The target was a bacterial DUF4332 domain-containing protein, or possibly one domain of it: MIAASEIWGKRIGQDDLKIVEGIGPKICELLNNTGINTWSELADTTVERLQEILESAGDSYAIHNPSTWPRQAAMANDAKWSDLKAWQDELDGGKE

The starting design was an antibody Fv: VH: EVQLQQSGPELVKPGASVKISCKASGYTFPNDTIHWVKQSHGKSLEWVGYTSPRFGSSGYNQKFKSKATLTLDNSSRTAYMELRSLTSEDSAVYYCVRNVPLSKSKRVFYWGQGTTLTVSS VL: DIKMTQSPSSMYASLGERVTITCKASQGIDDFISWFQQKPGKSPKTLIYRANNLKDGVPSRFSGSGSGQDYSLTISSLEYEDMGIYYCLQTYLFPATFGAGTKLELK

Modelled complex:
């Protein structure tokens, strides 16, 4: 099993939602404030709930598409770091 | 107004596969997910999974992960659900469903007309 | 999985009667619930979204209420066209789950 630090080149904190591609510091804070604090919790959140959280937070948040976030969080929760990075590389190219 | 047009009824033999289509019209933004729902005779509705048009990725209810494959053709705005290794328990009406924004933090589901699948010897 | 316990499973009601259908979630779902009507041979149609919002084009005799784990759909004065099966759906936790349905029949 390859550690997350070997793949990202830095130490990754337990349940740091920012490991998910598309989640930066502001969105991480927003999710934490709405009661989504762990990879397991994010993995269990519906895309519909995430869309409403983002849309209610304002226009700068509403432009984000969270449809991949639960599956990414599930991979992180299962320590499938190589699979997660590979999928993130496939996803990269539609977002700026 | 969102409209979802599904492919017609299917009569198939056990062990075969079937591919059901769902074409969206009247809605041009690909940011919303396309969901699939199974309705068995005498049973409640069951959520199967979804496809994300933006990323071309799919998420599955674990119950259906070995049965269903969900795909999307972005150019034709058509979602597909393939059901494999069919048994009589797969006989049902299958719906595609979209969750469409109406207002700030409010979304509503629109349903296709349904596709009846009959698996019979 | 969140279990949605819908009651009653079926009922008979008279024209003009007030009808209430309930769904109880196995945990709090923060108003992430929708209500649907399905007439024989037709697909479900949305009546109520986000617990208490009436979808455009749905008659005002329909309303939704509740919070936390306990939610209701009310028809203030039953009409012939209201016969069918009613479902709730929670979209708070994956996988989304439906209630078992309530068949509403004219007495």
């Amino acid at each position: 099993m390859i550690a997350a630090s070997e793949i990202w080149g830095k130490r990754i904190g337990q349940d740091d939602l920012k490991i998910v591609e598309g989640i930066g510091p502001k969105i991480c804070e927003l999710l934490n404030n709405t009661g989504i604090n762990t990879w397991s919790e994010l993995a269990d959140t519906t895309v519909e709930r995430l869309q409403e959280i983002l849309e209610s937070a304002g226009d700068s948040y509403a432009i984000h598409n969270p449809s991949t976030w639960p599956r990414q969080a599930a991979m992180a929760n299962d320590a499938k770091w190589s699979d997660l990075k590979a999928w993130q590389d496939e996803l990269d190219g539609g977002k700026e | 107004e969102v409209q979802l047009q599904q492919s017609g009824p299917e009569l198939v033999k056990p062990g075969a596969s079937v591919k059901i289509s769902c074409k969206a019209s009247g809605y041009t933004f690909p940011n919303d997910t396309i969901h699939w729902v199974k309705q068995s005779h005498g049973k409640s509705l069951e959520w199967v999974g979804y496809t994300s048009p933006r990323f071309g990725s799919s998420g599955y209810n674990q119950k259906f992960k070995s049965k269903a494959t969900l795909t999307l053709d972005n150019s034709s705005r058509t979602a597909y659900m393939e059901l494999r290794s069919l048994t009589s328990e797969d006989s049902a009406v299958y719906y595609c469903v979209r969750n469409v924004p109406l207002s700030k933090s409010k979304r509503v589901f629109y349903w296709g007309q349904g596709t009846t699948l009959t698996v019979s010897s | 999985d969140i279990k949605m316990t819908q009651s009653p499973s079926s009922m008979y009601a008279s024209l003009g009667e007030r009808v209430t259908i309930t769904c109880k979630a196995s945990q709090g779902i923060d108003d992430f619930i929708s209500w649907f009507q399905q007439k024989p041979g037709k697909s479900p149609k949305t009546l109520i979204y986000r617990a208490n919002n009436l979808k455009d084009g749905v008659p005002s005799r329909f309303s939704g209420s509740g919070s936390g784990q306990d939610y209701s759909l009310t028809i203030s004065s039953l009409e012939y066209e209201d016969m069918g099966i009613y479902y709730c759906l929670q979209t708070y936790l994956f996988p989304a789950t439906f209630g078992a349905g309530t068949k509403l029949e004219l007495k």

Residues are numbered sequentially along each chain, and those without a VH or VL label belong to the target. The site centered on a largely helical, acid-rich stretch from Ala43 to Ser56, together with the loop residues Asn65 and Ser67 and helical residues beyond them. At the start, VL lay over Asp44, Thr46, Arg49 and Glu52, while VH reached Val47, Glu48, Gln51, Glu55 and a patch formed by Asn65, Thr68 and Leu91. All structures and outcomes were computed, and none was confirmed by experiment.

In round 1, the VH N31R variant was predicted to lose affinity for the target. VH Asn31, in CDR-H1, had hydrogen-bonded to Gln51 through its backbone. Arginine could in principle keep that bond, but the variant could not be placed reliably, so the loss went unexplained.

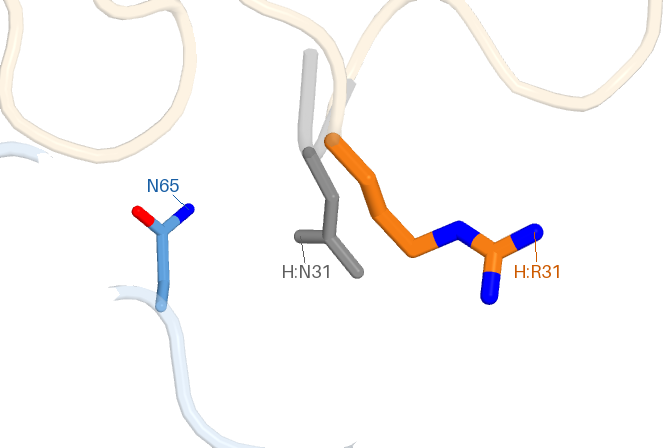
VH N31R near Asn65, with the old side chain in gray, the new one in orange and target residues in blue. Here and below, any dashes link polar atoms that lie close in one sampled model; the text counts only contacts that most of the models share.

For VL Y92S + L93E in round 2, the computed consequence was weaker binding. In CDR-L3, VL Tyr92 had lain against Arg49 and hydrogen-bonded to it, and VL Leu93 had rested on Asp44. The new arrangement was uncertain, although a glutamate beside Asp44 may have introduced charge repulsion.

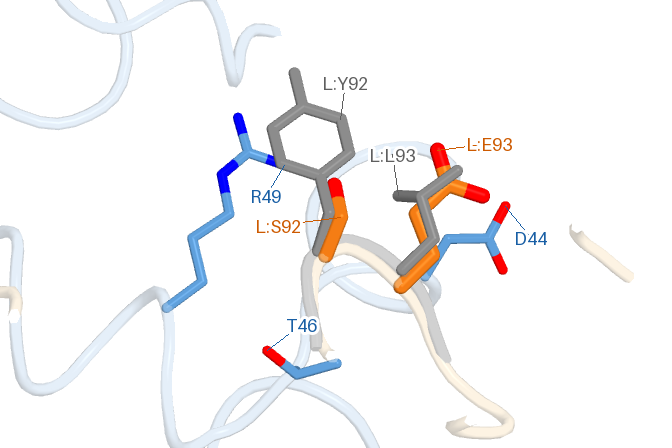
VL Y92S + L93E, overlaid on the earlier pose, with Asp44, Thr46 and Arg49.

Against the best design so far, VH Y50S + VL R50I in round 3 likely lost by a wide margin on predicted binding. VH Tyr50, in CDR-H2, had covered Val47 and hydrogen-bonded to the Ser67 backbone, while VL Arg50, in CDR-L2, had formed a salt bridge with Glu52. No dependable pose emerged. Serine lacks the ring's reach and isoleucine has no charge, so either replacement could have been responsible.

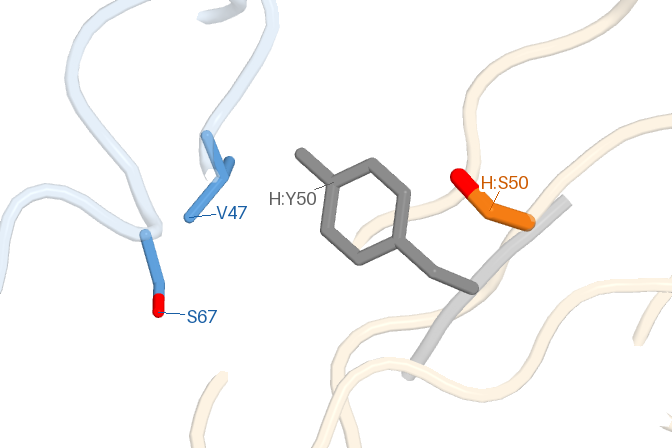
VH Y50S with Val47 and Ser67.

Round 4, VH N31E + VL R50F, gave a predicted affinity loss. The original residues had engaged Gln51 and Glu52, respectively, and the variant's contacts could not be established. Adding a negative charge while removing a positive one plausibly suited this acidic helix poorly.

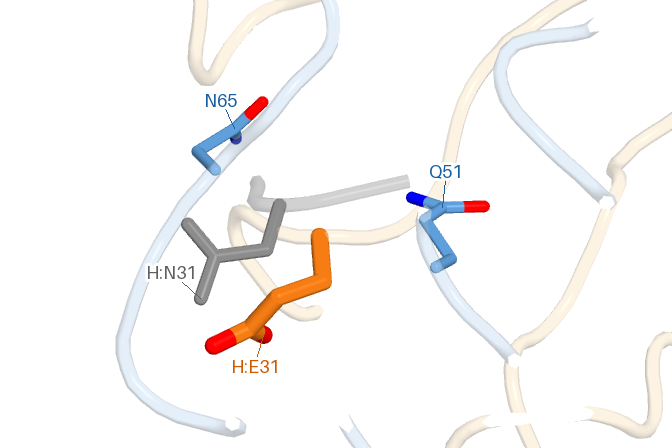
VH N31E, overlaid on the earlier pose, with Gln51 and Asn65.

After VH H35E + VL T91V in round 5, predicted affinity was much lower. VH His35 had hydrogen-bonded to Glu48, and the backbone of VL Thr91 to Thr46. Glutamate may have repelled Glu48, and valine removed a hydroxyl from the same area, but the pose was too uncertain to check either idea. The starting design remained the best so far.

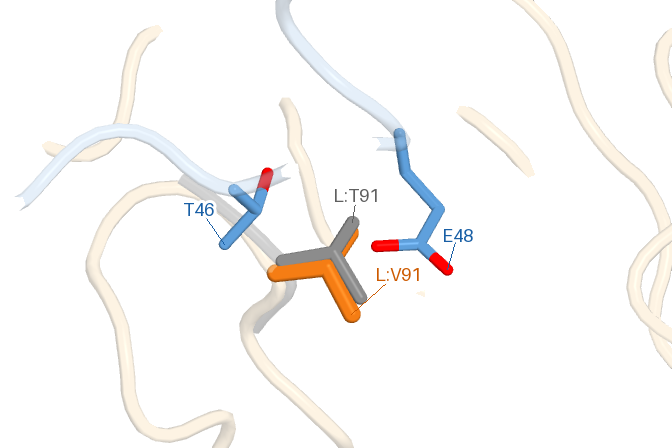
VL T91V, overlaid on the earlier pose, with Thr46 and Glu48.

In round 6, the VL F94Y variant was predicted to gain substantial affinity. VL Phe94, in CDR-L3, had rested on Asp44 and shared a backbone-to-backbone hydrogen bond with it. Tyrosine kept both interactions, also lay against Thr45, Thr46 and Pro70, and hydrogen-bonded to the Val47 backbone. Its added hydroxyl probably anchored the ring in this niche. Elsewhere, VH Thr33 gained contact with Val47 and VH Ser57 with Trp87, while VH Tyr50 lost its bond to Ser67. The replacement was carried forward.

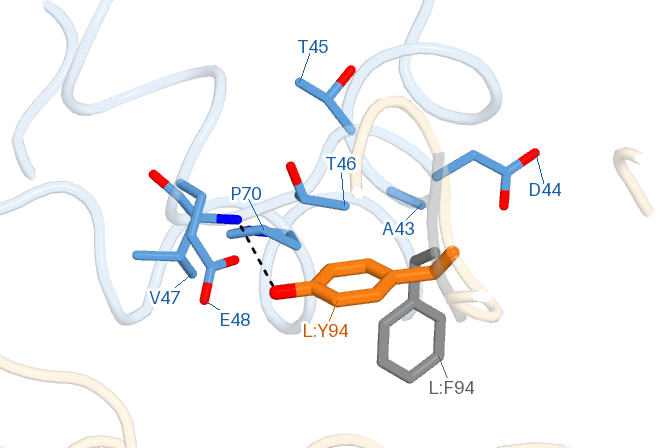
VL F94Y with Asp44, Thr45, Thr46, Val47 and Pro70.

For VH Y50R + VL Y92F in round 7, the computed consequence was much weaker binding. VH Arg50 only grazed Val47, which the tyrosine had covered, and VH Thr33 lost contact with it too. VL Phe92 still lay against Arg49 but had no hydroxyl to bond with it. Both the uncovered hydrophobic surface and the missing bond may have contributed.

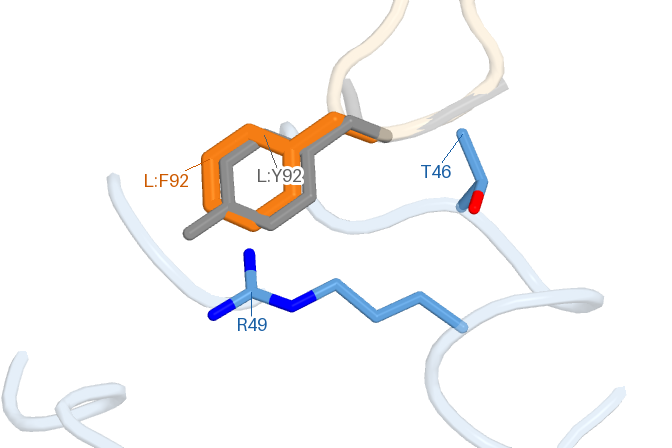
VL Y92F with Thr46 and Arg49.

Against the best design so far, VL R50K + Y92E in round 8 likely fell far behind in predicted binding. VL Lys50 kept the salt bridge to Glu52 but not the arginine's packing against it. VL Glu92 stayed against Arg49, exchanging a hydrogen bond for a salt bridge. These contacts did not readily explain so large a loss, and complementary charges alone were evidently insufficient.

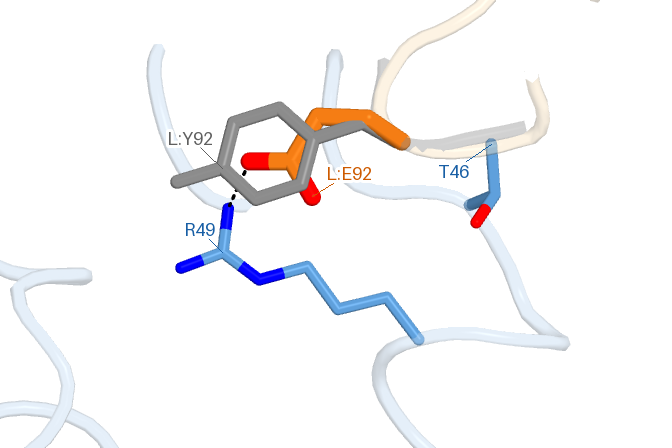
VL Y92E with Thr46 and Arg49.

Round 9, VH V108P + VL Y94R, gave a large predicted affinity loss. VL Arg94 retained the contacts from Asp44 to Thr46 and bonded to the Ala43 backbone, but gave up Pro70 and the bond to Val47. A flexible, charged chain probably filled the niche less well than a ring. Neither residue at VH 108 touched the target consistently, although proline could have reshaped CDR-H3.

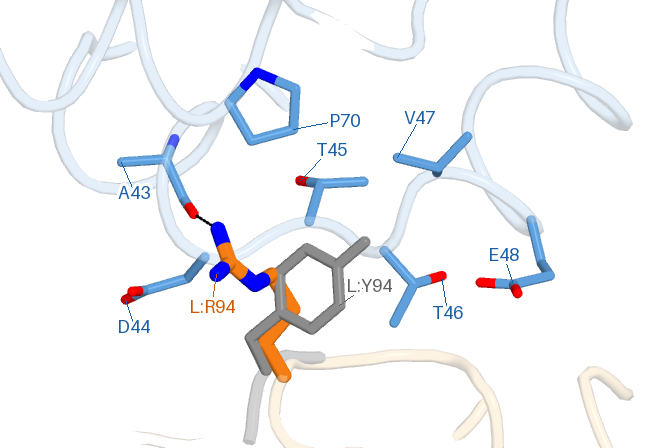
VL Y94R with Ala43, Asp44, Thr45, Thr46, Val47 and Pro70.

After VH K104P + VL Y94R in round 10, predicted affinity was much lower. VH Lys104, in CDR-H3, had lain against Glu55 and formed a salt bridge with Asp59, which proline cannot do. The tyrosine's hydrogen bond to Val47 was also at risk again. The variant had no reliable placement, and the two effects could not be separated.

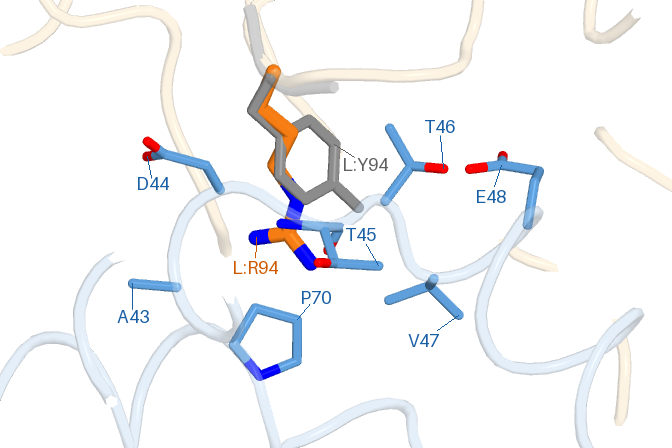
VL Y94R, overlaid on the earlier pose, with Asp44, Thr46, Val47 and Pro70.

In round 11, the VH Y50I + VL F32H variant was predicted to lose considerable affinity. The Fv adopted a different pose, in which VH Ile50 had no stable contact in place of the tyrosine's hold on Val47. VL His32, in CDR-L1, met Asp59, whereas the phenylalanine had lain across Arg49 and Glu52. One or both original rings may have helped set the binding orientation.

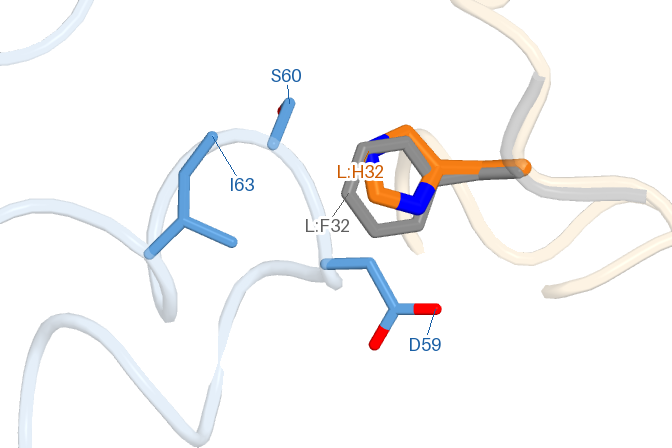
VL F32H with Asp59, Ser60 and Ile63, the earlier binder overlaid on the new pose.

For VH N31R + P53I in round 12, the computed consequence was stronger binding. VH Asn31 had by now only brushed Gln51 and Asn65. Arginine restored the backbone bond to Gln51, reached the Ala62 backbone and lay against Asn65. VH 53 made no lasting contact before or after, but removing proline may have let CDR-H2 adjust. VH Pro30 gained a backbone bond to Asn65 and VH Tyr50 recovered its bond to Ser67, while VH Lys104 lost its salt bridge.

Since VH N31R alone had fared worse in round 1, any benefit from it apparently depended on VH Ile53, VL Tyr94 or both. Both new replacements were carried forward.

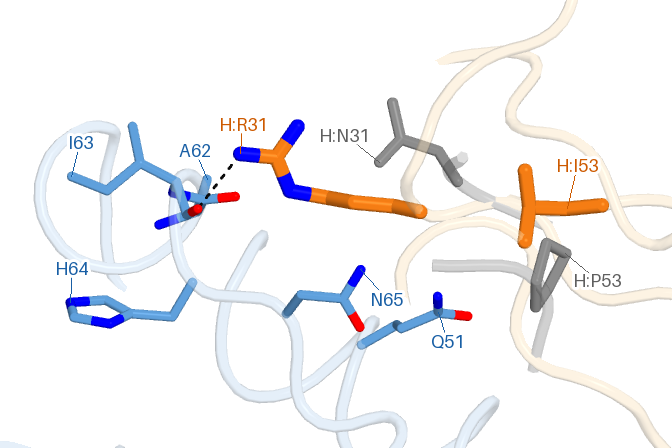
VH N31R + P53I with Gln51, Ala62 and Asn65.

Against the best design so far, VH F55Q + S105R in round 13 likely lost on predicted binding. VH Gln55 kept the phenylalanine's contacts with Asn65 and Thr68 and added a bond to Ser67, but no longer touched Leu91. VH Arg105 preserved the serine's bonds to Glu55 and Ser56 and added a salt bridge to Glu52, while VH His35 lost its bond to Glu48. The new polar contacts may not have compensated for the hydrophobic packing on Leu91.

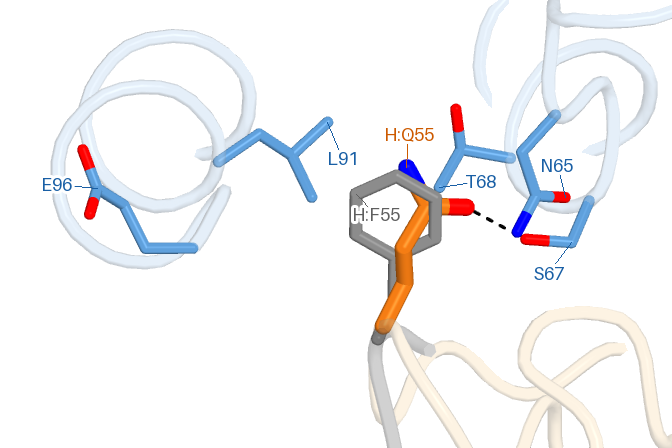
VH F55Q with Asn65, Ser67, Thr68 and Leu91.

Round 14, VH Y50V + S58Q, gave a large predicted affinity loss. VH Val50 reached neither Val47 nor Ser67, and neighboring VH Ser52 also lost its bond to Ser67. VH 58 only skimmed Arg71 as either residue, making the missing tyrosine the more plausible cause.

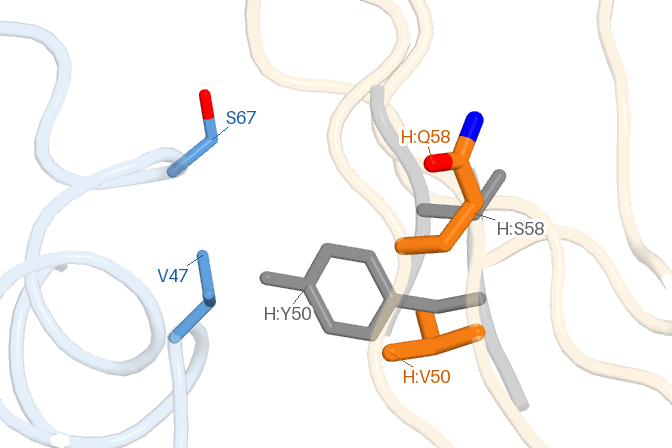
VH Y50V + S58Q with Val47 and Ser67.

After VH F109V + VL Y92S in round 15, predicted affinity was higher. VL Tyr92 had at this stage only leaned on Arg49. Serine hydrogen-bonded to Arg49 and engaged Thr46 through its backbone, perhaps because a smaller side chain let CDR-L3 settle closer. VH Phe109 had scarcely touched Glu48, and valine made no persistent contact. A salt bridge to Glu55 passed from VH Arg107 to VH Arg31, VH Arg107 packed against Glu48, and VH His35 lost its bond there.

The contrast with round 2 suggested that VL Ser92 depended on its context, or that VL L93E had caused the earlier loss. Neither new replacement was tested alone, and both were carried forward.

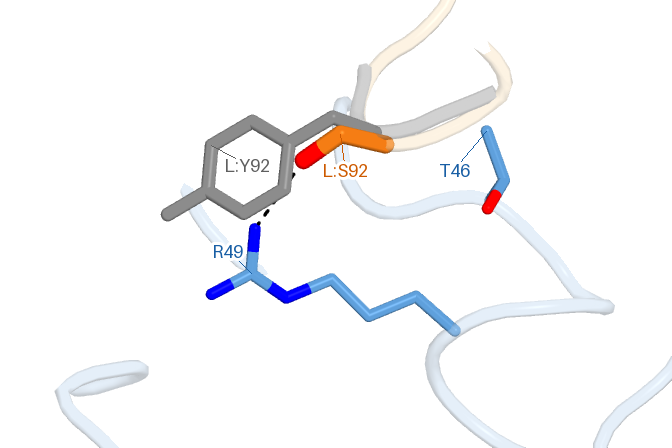
VL Y92S with Thr46 and Arg49.

In round 16, the VH R107Y + VL Y94L variant was predicted to lose much affinity. VH Arg107 had formed a salt bridge with Glu48 and a hydrogen bond with Gln51, and VL Tyr94 had spanned the niche from Asp44 to Pro70. No trustworthy pose was obtained, but losing the charge, the hydroxyl-bearing ring or both could account for the result.

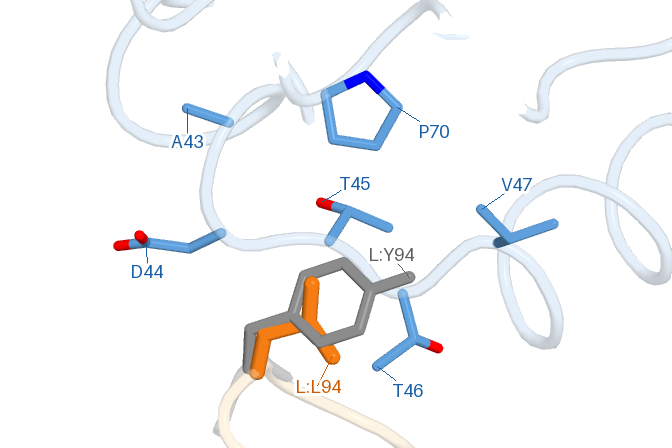
VL Y94L, overlaid on the earlier pose, with Asp44, Thr46, Val47 and Pro70.

The best design overall came from round 15 and carried VH N31R + P53I + F109V and VL Y92S + F94Y. Its interface was modelled with confidence, and its predicted binding was far stronger than at the start: VH: EVQLQQSGPELVKPGASVKISCKASGYTFPRDTIHWVKQSHGKSLEWVGYTSIRFGSSGYNQKFKSKATLTLDNSSRTAYMELRSLTSEDSAVYYCVRNVPLSKSKRVVYWGQGTTLTVSS VL: DIKMTQSPSSMYASLGERVTITCKASQGIDDFISWFQQKPGKSPKTLIYRANNLKDGVPSRFSGSGSGQDYSLTISSLEYEDMGIYYCLQTSLYPATFGAGTKLELK

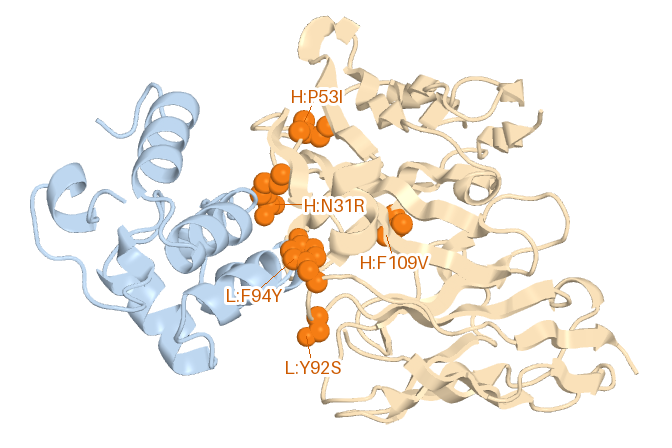
The final complex, with the target in pale blue, the binder in pale orange and side chains that differ from the start as orange spheres.

Overall, the predictions favored aromatic anchors combined with arginines along the acidic helix. The clearest preference, and the only gain traced to a single replacement, was tyrosine at VL 94, packing from Asp44 to Thr46 and on Pro70 while bonding to the Val47 backbone. Tyrosine at VH 50 covered Val47 and reached Ser67, and every variant lacking it fared far worse, though each carried a second replacement. Phenylalanine appeared suited to VH 55, against Leu91, and to VL 32, across Glu48, Arg49 and Glu52.

In the favored design, arginines at VH 107, VL 50 and VH 31 paired with Glu48, Glu52 and Glu55, respectively, while small hydroxyl-bearing residues at VL 91 and 92 bonded to Thr46, Glu48 and Arg49. The gains involving VH Arg31 and VL Ser92 appeared only alongside VL Tyr94 and with VH Ile53 and VH Val109, respectively. The predictions argued against placing glutamate near the target's acidic residues, replacing VL Arg50, or giving up an aromatic anchor for an extra salt bridge or hydrogen bond.